Scientist: The target is an ArnR1-like winged helix-turn-helix protein from Archaeoglobus, with this sequence: MRKSRMEIIFEILKNVEDGIGAKTRLMYASNLDWRNFSRYISFLEEEGFVVCSGDSYKLTEKGKLLLQKMREVAELFSSQAALKI

The starting design is an 87-residue minibinder: SNMSLADIAKELRKLAKQFMKAAKKKDKKKAKKVFKKIMKLIRKNLKVAKKFLRVLFKVSKDENPTLFVLLIGDLIDEIEDAIDAQQ

Predicted structure:
């Protein structure tokens, strides 16, 4: 089962919180190819969760809150599928 | 009588956009109405894990529309994977 959108966003936000904000370093730390990374980072920036200053992404206060809320439900990012057959 | 998986995914995308729009406008009445439509669509047409449903309700109660829409997006991705597996 592939990583969910929740897992991917959670990893990106954690890496940015940890100080990995340079675009290329963040992409590799998040285990994403360029196309997927570009989609997710654009979404996070457009929605106001991250901001790019210089060449480095940083969490906004809204992004810190999102990450906090994601931690509260993190046990559901395990590889268990939502859809049953 | 049964919606196809493709029809379900399309309707979920439409309702998720409506939910986020209502939430951004702080229109709680509309957001609750759309939430109920989303939950009805899921219950009527899909079998989903009980744990996933609990999180959808918790995130809705916490008024976290971004997390809610992301969870619906994950469900949509799983539906699309199921469609691809039917080839």
């Amino acid at each position: 089962m592939r990583k969910s959108r929740m897992e991917i966003i959670f990893e990106i936000l954690k890496n940015v919180e940890d100080g990995i904000g340079a675009k290329t370093r963040l992409m590799y730390a998040s285990n994403l190819d360029w196309r997927n990374f570009s989609r997710y980072i654009s979404f996070l920036e457009e929605e106001g969760f991250v901001v790019c200053s210089g060449d480095s992404y940083k969490l906004t206060e809204k992004g810190k809150l999102l990450l906090q809320k994601m931690r509260e439900v993190a046990e559901l990012f395990s590889s268990q599928a939502a859809l049953k057959i | 009588s049964n919606m196809s998986l493709a029809d379900i995914a399309k309707e979920l995308r439409k309702l998720a956009k409506q939910f986020m729009k209502a939430a951004k406008k702080k229109d709680k009445k509309k957001a609750k109405k759309v939430f109920k439509k989303i939950m009805k669509l899921i219950r009527k047409n899909l079998k989903v894990a009980k744990k996933f449903l609990r999180v959808l309700f918790k995130v809705s109660k916490d008024e976290n529309p971004t997390l809610f829409v992301l969870l619906i997006g994950d469900l949509i991705d799983e539906i699309e994977d199921a469609i691809d597996a039917q080839q």

How does it sit?

Colleague: Structures and outcomes here come from a prediction model's assessment of the interface, with no laboratory measurement. On binder helix 4, T66, L67, L70 and L71 cover a patch around target M6, while D74, D77 and D81 meet target S4, R5 and R2. Binder E78 and the loop spanning 46 to 49 hold the target's tail, A81 to K84. Helix 3 rests against target V73 and L76.

Scientist: The first round mutates binder K to V at position 51 and F to M at 52. Is that better, worse or the same?

Colleague: Far worse, by prediction. K51 lay against target L76 and F52 against target A82. The variant has no reliable placement, so I cannot say which mutation is responsible.

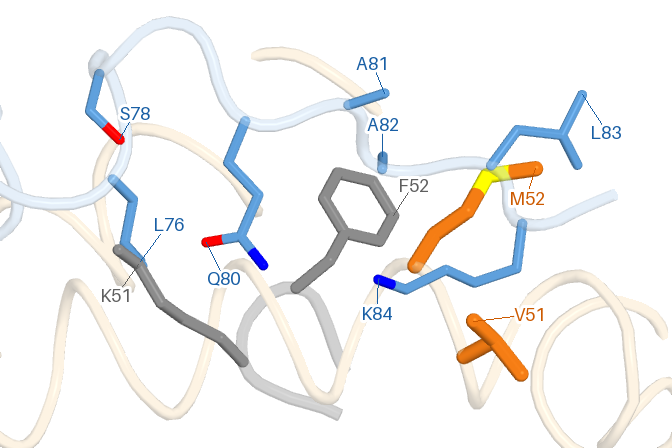
K51V and F52M on the earlier pose near target L76 and A82, with old side chains gray, new ones orange and target residues blue. Throughout, dashed lines are the polar contacts of just the one model drawn; the text counts only contacts that most of the models share.

Scientist: Is V to P at position 55, with E to Q at 78, an improvement?

Colleague: No, a large predicted step backward. V55 touched target V73 and L76, and E78 hydrogen-bonded to the backbone of target A82 and L83. No convincing complex forms, perhaps because proline disrupts helix 3 or glutamine accepts those bonds less well.

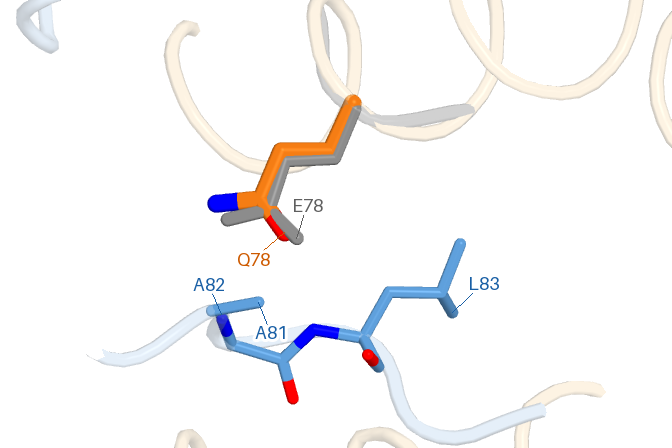
E78Q overlaid on the earlier pose, beside target A81, A82 and L83.

Scientist: Do L to F at position 46 and K to Q at 51 raise, lower or preserve binding?

Colleague: They preserve predicted binding. F46 keeps leucine's contact with target L83 and adds I85, while Q51 only grazes target E75 and L76. Gains and losses may cancel, and the start remains the baseline.

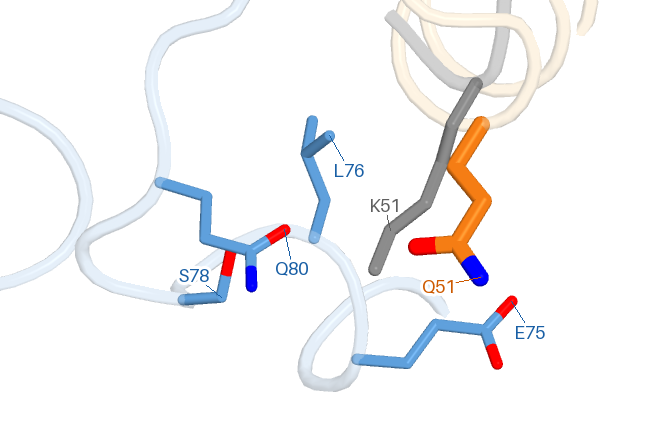
K51Q near target E75 and L76.

Scientist: Do L to A at position 46 and E to Q at 78 make a better or worse binder?

Colleague: A worse one, as modelled. Both positions let go of the target's tail, and binder K47 and A49 lose their backbone hydrogen bonds to it. The loop and E78 seem to hold that segment together.

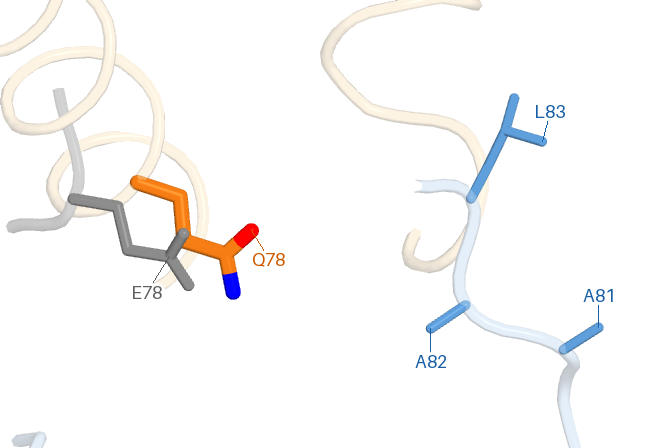
E78Q with target A81, A82 and L83.

Scientist: Consider L to F at position 67 and E to K at 78. What happens to binding?

Colleague: It is predicted to fall. F67 adds target L66 and V73 to leucine's contacts, but K78 merely leans on target L83. Lysine cannot accept glutamate's hydrogen bonds, which may outweigh the extra packing.

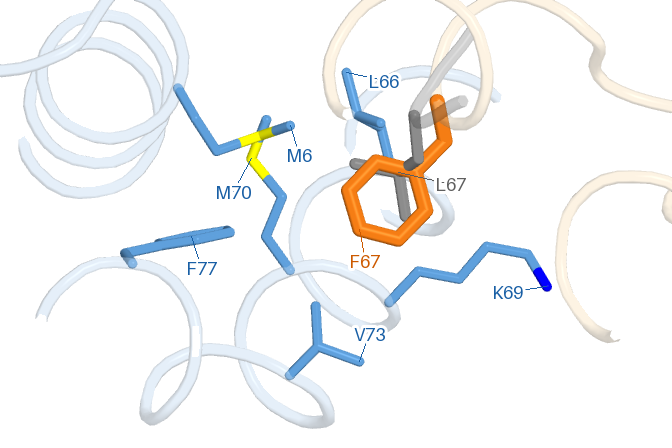
L67F among target M6, L66, K69, M70 and V73.

Scientist: How do K to I at position 24 and L to F at 46 compare with the baseline?

Colleague: Far worse in the model, with no dependable pose. K24 formed a salt bridge with target E47, which isoleucine cannot do. Since F46 was tolerated earlier, position 24 is the likelier cause.

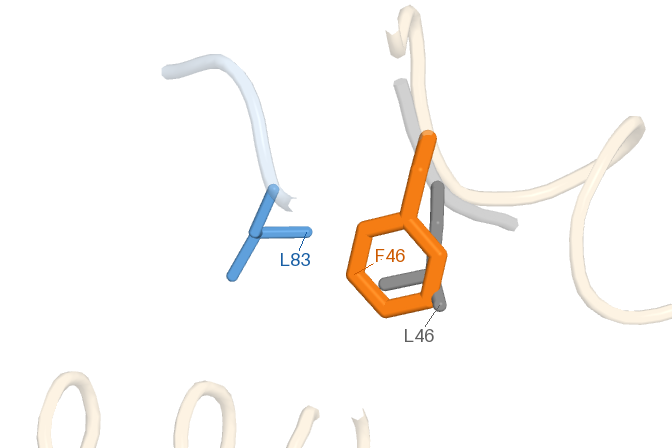
L46F superimposed on the earlier pose beside target L83.

Scientist: Is V to E at position 48, with F to I at 52, an improvement?

Colleague: No, a predicted step backward. E48 rests on target K84, which valine only brushed, and position 52 moves from target A82 to L83. The loop loses its backbone bonds to the tail, and the new contacts apparently cannot compensate.

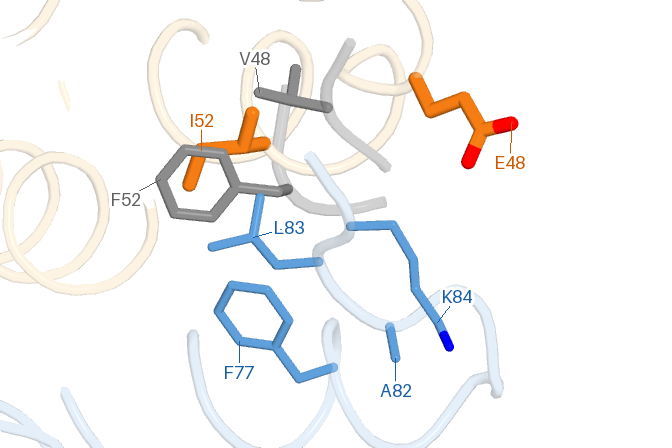
V48E and F52I near target A82, L83 and K84.

Scientist: What do K to R at position 51 and L to G at 71 do to binding?

Colleague: They lower it sharply, the model predicts, leaving no credible arrangement. Arginine keeps the charge that lay by target L76, so I suspect glycine, which removes the side chain against target M6 and may loosen helix 4.

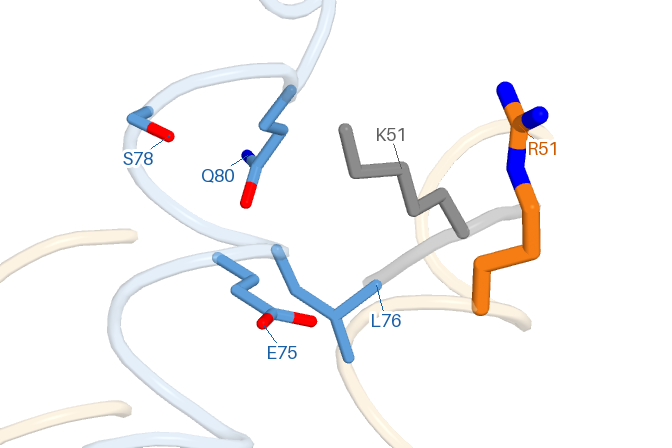
K51R near target E75, L76 and Q80.

Scientist: Do F to D at position 52 and L to N at 71 give a better or worse binder?

Colleague: A worse predicted binder, in a shifted pose. D52 leaves target A82 and scarcely reaches L76. N71 still meets target M6, but polar groups probably suit these greasy surfaces poorly.

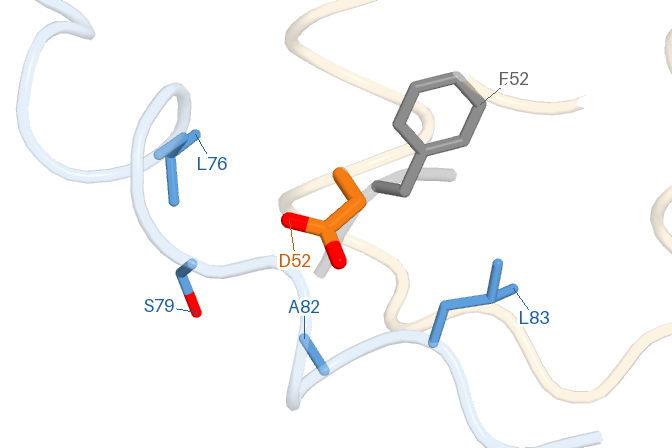
F52D near target L76 and A82.

Scientist: Consider K to R at position 58 and L to A at 71. Does binding rise, fall or hold?

Colleague: Predicted binding falls. R58 loses lysine's faint contact with target E72 and V73, and A71 hardly reaches target M6. Every replacement of L71 so far is smaller or polar and fares worse, though always alongside another mutation.

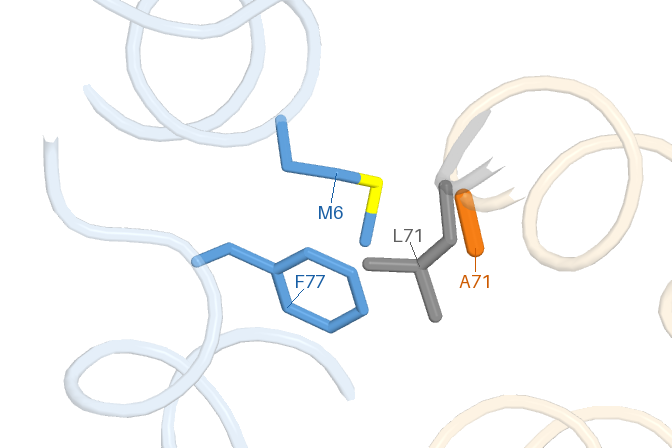
L71A beside target M6 and F77.

Scientist: Are A to K at position 49 and L to I at 70 better, worse or the same?

Colleague: Better, by prediction, and this becomes the baseline. K49 keeps the backbone pairing with target A82, and its longer side chain lies along target A81 and hydrogen-bonds to its backbone. I70 retains target M6 and I9 and adds R5. Either mutation could account for the gain.

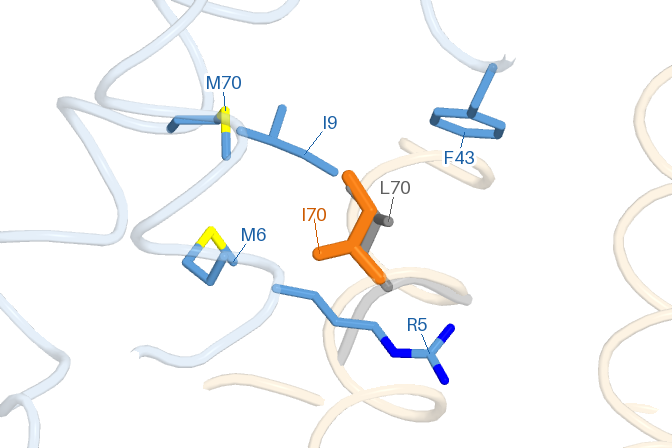
L70I among target R5, M6 and I9.

Scientist: Do K to E at position 47, D to N at 74 and E to T at 78 improve on that?

Colleague: No, they are a large computed setback. E47 loses the backbone bond to target K84, and T78 loses those to target A82 and L83. N74 still bonds to the backbone of target R5 and M6, though without a charge, so the clearest damage is at the tail.

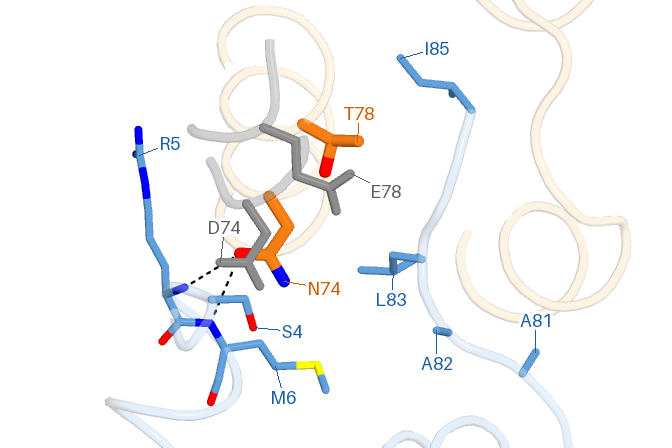
D74N and E78T with target S4 to M6 and A81 to L83.

Scientist: Do P to G at position 65 and I to L at 79 raise, lower or preserve binding?

Colleague: They raise predicted binding, and both carry forward. Position 65 stays clear of the target, and 79 only skims target L83, before and after. Binder K47 gains contact with target K84, and binder D62 no longer sits close to the like-charged target E72, but the mutated residues' own contacts don't explain the gain.

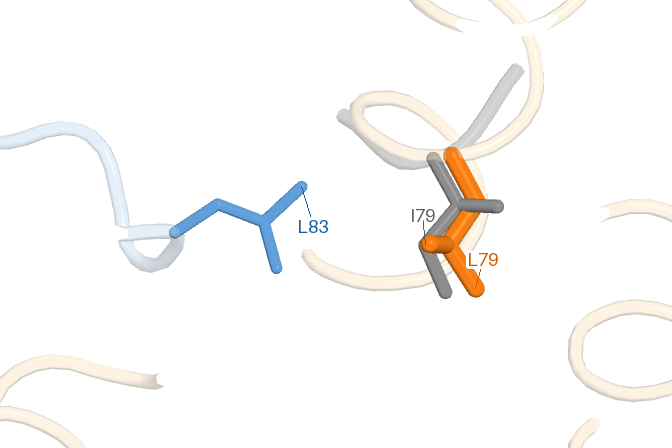
I79L beside target L83.

Scientist: Do V to I at position 48, K to P at 58 and E to D at 78 make it better or worse?

Colleague: Worse, as computed. I48 loosens from target A82, and P58 leaves target V73 and may distort helix 3. D78 gains a salt bridge with target R2 but loses the backbone bond to L83, suggesting that length matters as well as charge.

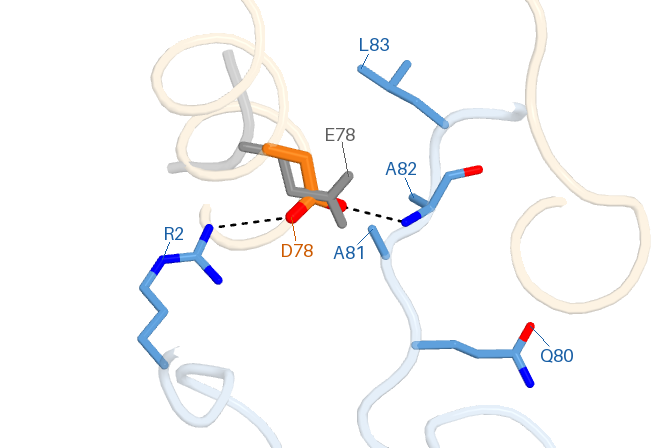
E78D between target R2 and A81 to L83.

Scientist: Consider L to H at position 46 and D to S at 62. Where does binding go?

Colleague: Down, in the prediction. H46 trades packing against target L83 for a backbone hydrogen bond with K84. S62 gives up the salt bridge that aspartate makes with target K69 in this baseline. Either loss could matter.

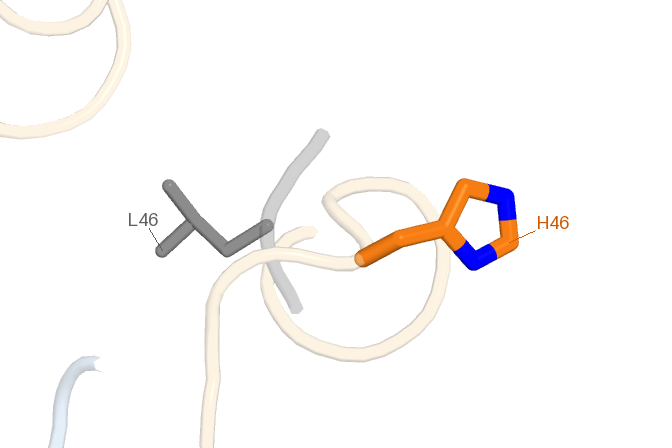
L46H with the old binder laid onto the new pose, and no target residue near enough to draw.

Scientist: How about D to K at position 74, D to M at 77 and L to F at 79?

Colleague: Far worse in the model, with no trustworthy pose. D74 bonded to the backbone of target R5 and M6, D77 paired with R5's charge, and L79 grazed target L83. Swapping those acids for a positive and a neutral residue probably clashes with this basic region.

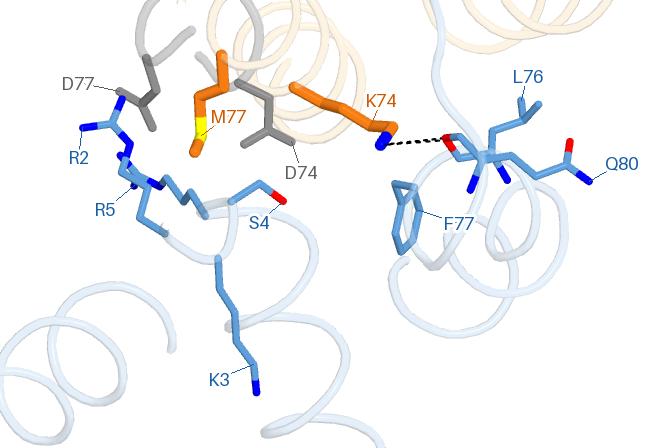
D74K and D77M near target R2, S4 and R5.

Scientist: Are F to K at position 57, N to D at 64 and G to L at 73 an improvement?

Colleague: Yes, a predicted improvement, and the new baseline. Position 57 stays off the target. D64 settles against target F49, where asparagine only brushed K62. L73 lies along target R5, which glycine hardly reached, and may also steady helix 4. Their contributions cannot be separated.

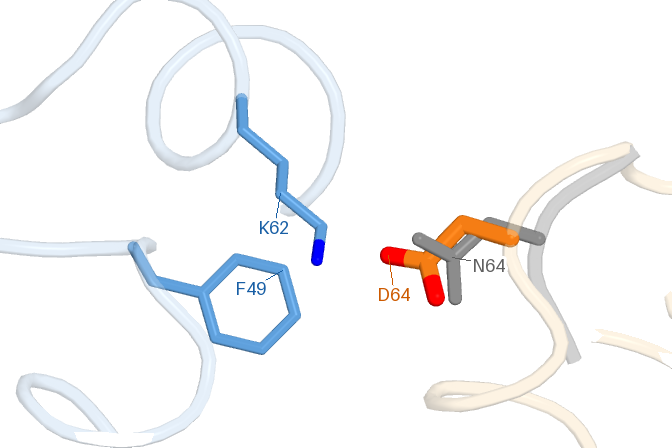
N64D near target F49 and K62.

Scientist: Do L to Y at position 75 and D to I at 77 raise, lower or preserve binding?

Colleague: They greatly lower predicted binding, and the complex becomes uncertain. Tyrosine may crowd target L83, where leucine fitted, and isoleucine cannot keep aspartate's salt bridge with target R5.

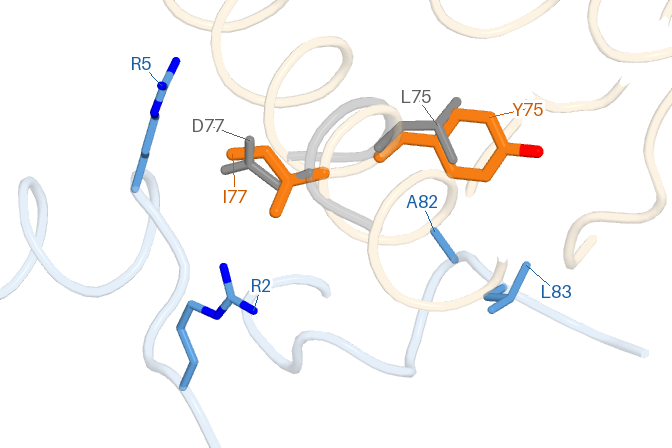
L75Y and D77I near target R5 and L83.

Scientist: Do K to G at position 26 and G to P at 65 make a better or worse binder?

Colleague: Neither; it is predicted to stay comparable, so the baseline stands. Both positions remain off the target. Binder D64 gains a salt bridge with target K62, while binder L46 slips off target L83. Restoring proline at little cost hints that G65 is not essential.

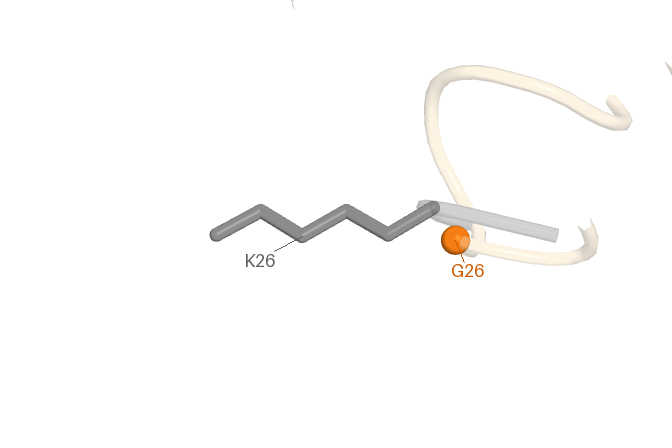
K26G, with no target residue within drawing range.

Scientist: Which design comes out best overall?

Colleague: The one carrying K49, K57, D64, G65, I70, L73 and L79. It is predicted to be far better than the start, with a confidently modelled interface. Its sequence is: SNMSLADIAKELRKLAKQFMKAAKKKDKKKAKKVFKKIMKLIRKNLKVKKKFLRVLKKVSKDEDGTLFVILILDLIDELEDAIDAQQ

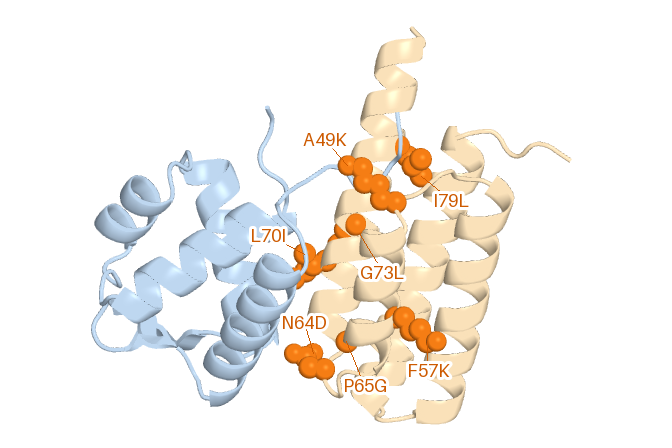
The final complex, target pale blue and binder pale orange, with side chains that differ from the start as orange spheres.

Scientist: So what does this target want from a binder?

Colleague: Mutations always came in groups, so individual preferences are inferences. The predictions favor hydrophobic side chains at binder 67, 70 and 71 around target M6, with leucine at 73 along target R5 and valine at 55 against target V73 and L76. They favor aspartates at binder 74, 77 and 81, facing the target's R2 to M6 stretch, and salt bridges from binder K24 to target E47 and binder D62 to target K69.

For the target's tail, they favor glutamate at binder 78, backbone hydrogen bonds from 47 and 49, lysine at 49, and sizeable hydrophobic residues at 46, 52 and 75. They argue against shrinking L71 or making it polar, replacing E78 even with aspartate or glutamine, removing the acids near target R5, putting proline in helix 3, or buying new contacts at the cost of the backbone bonds to the tail.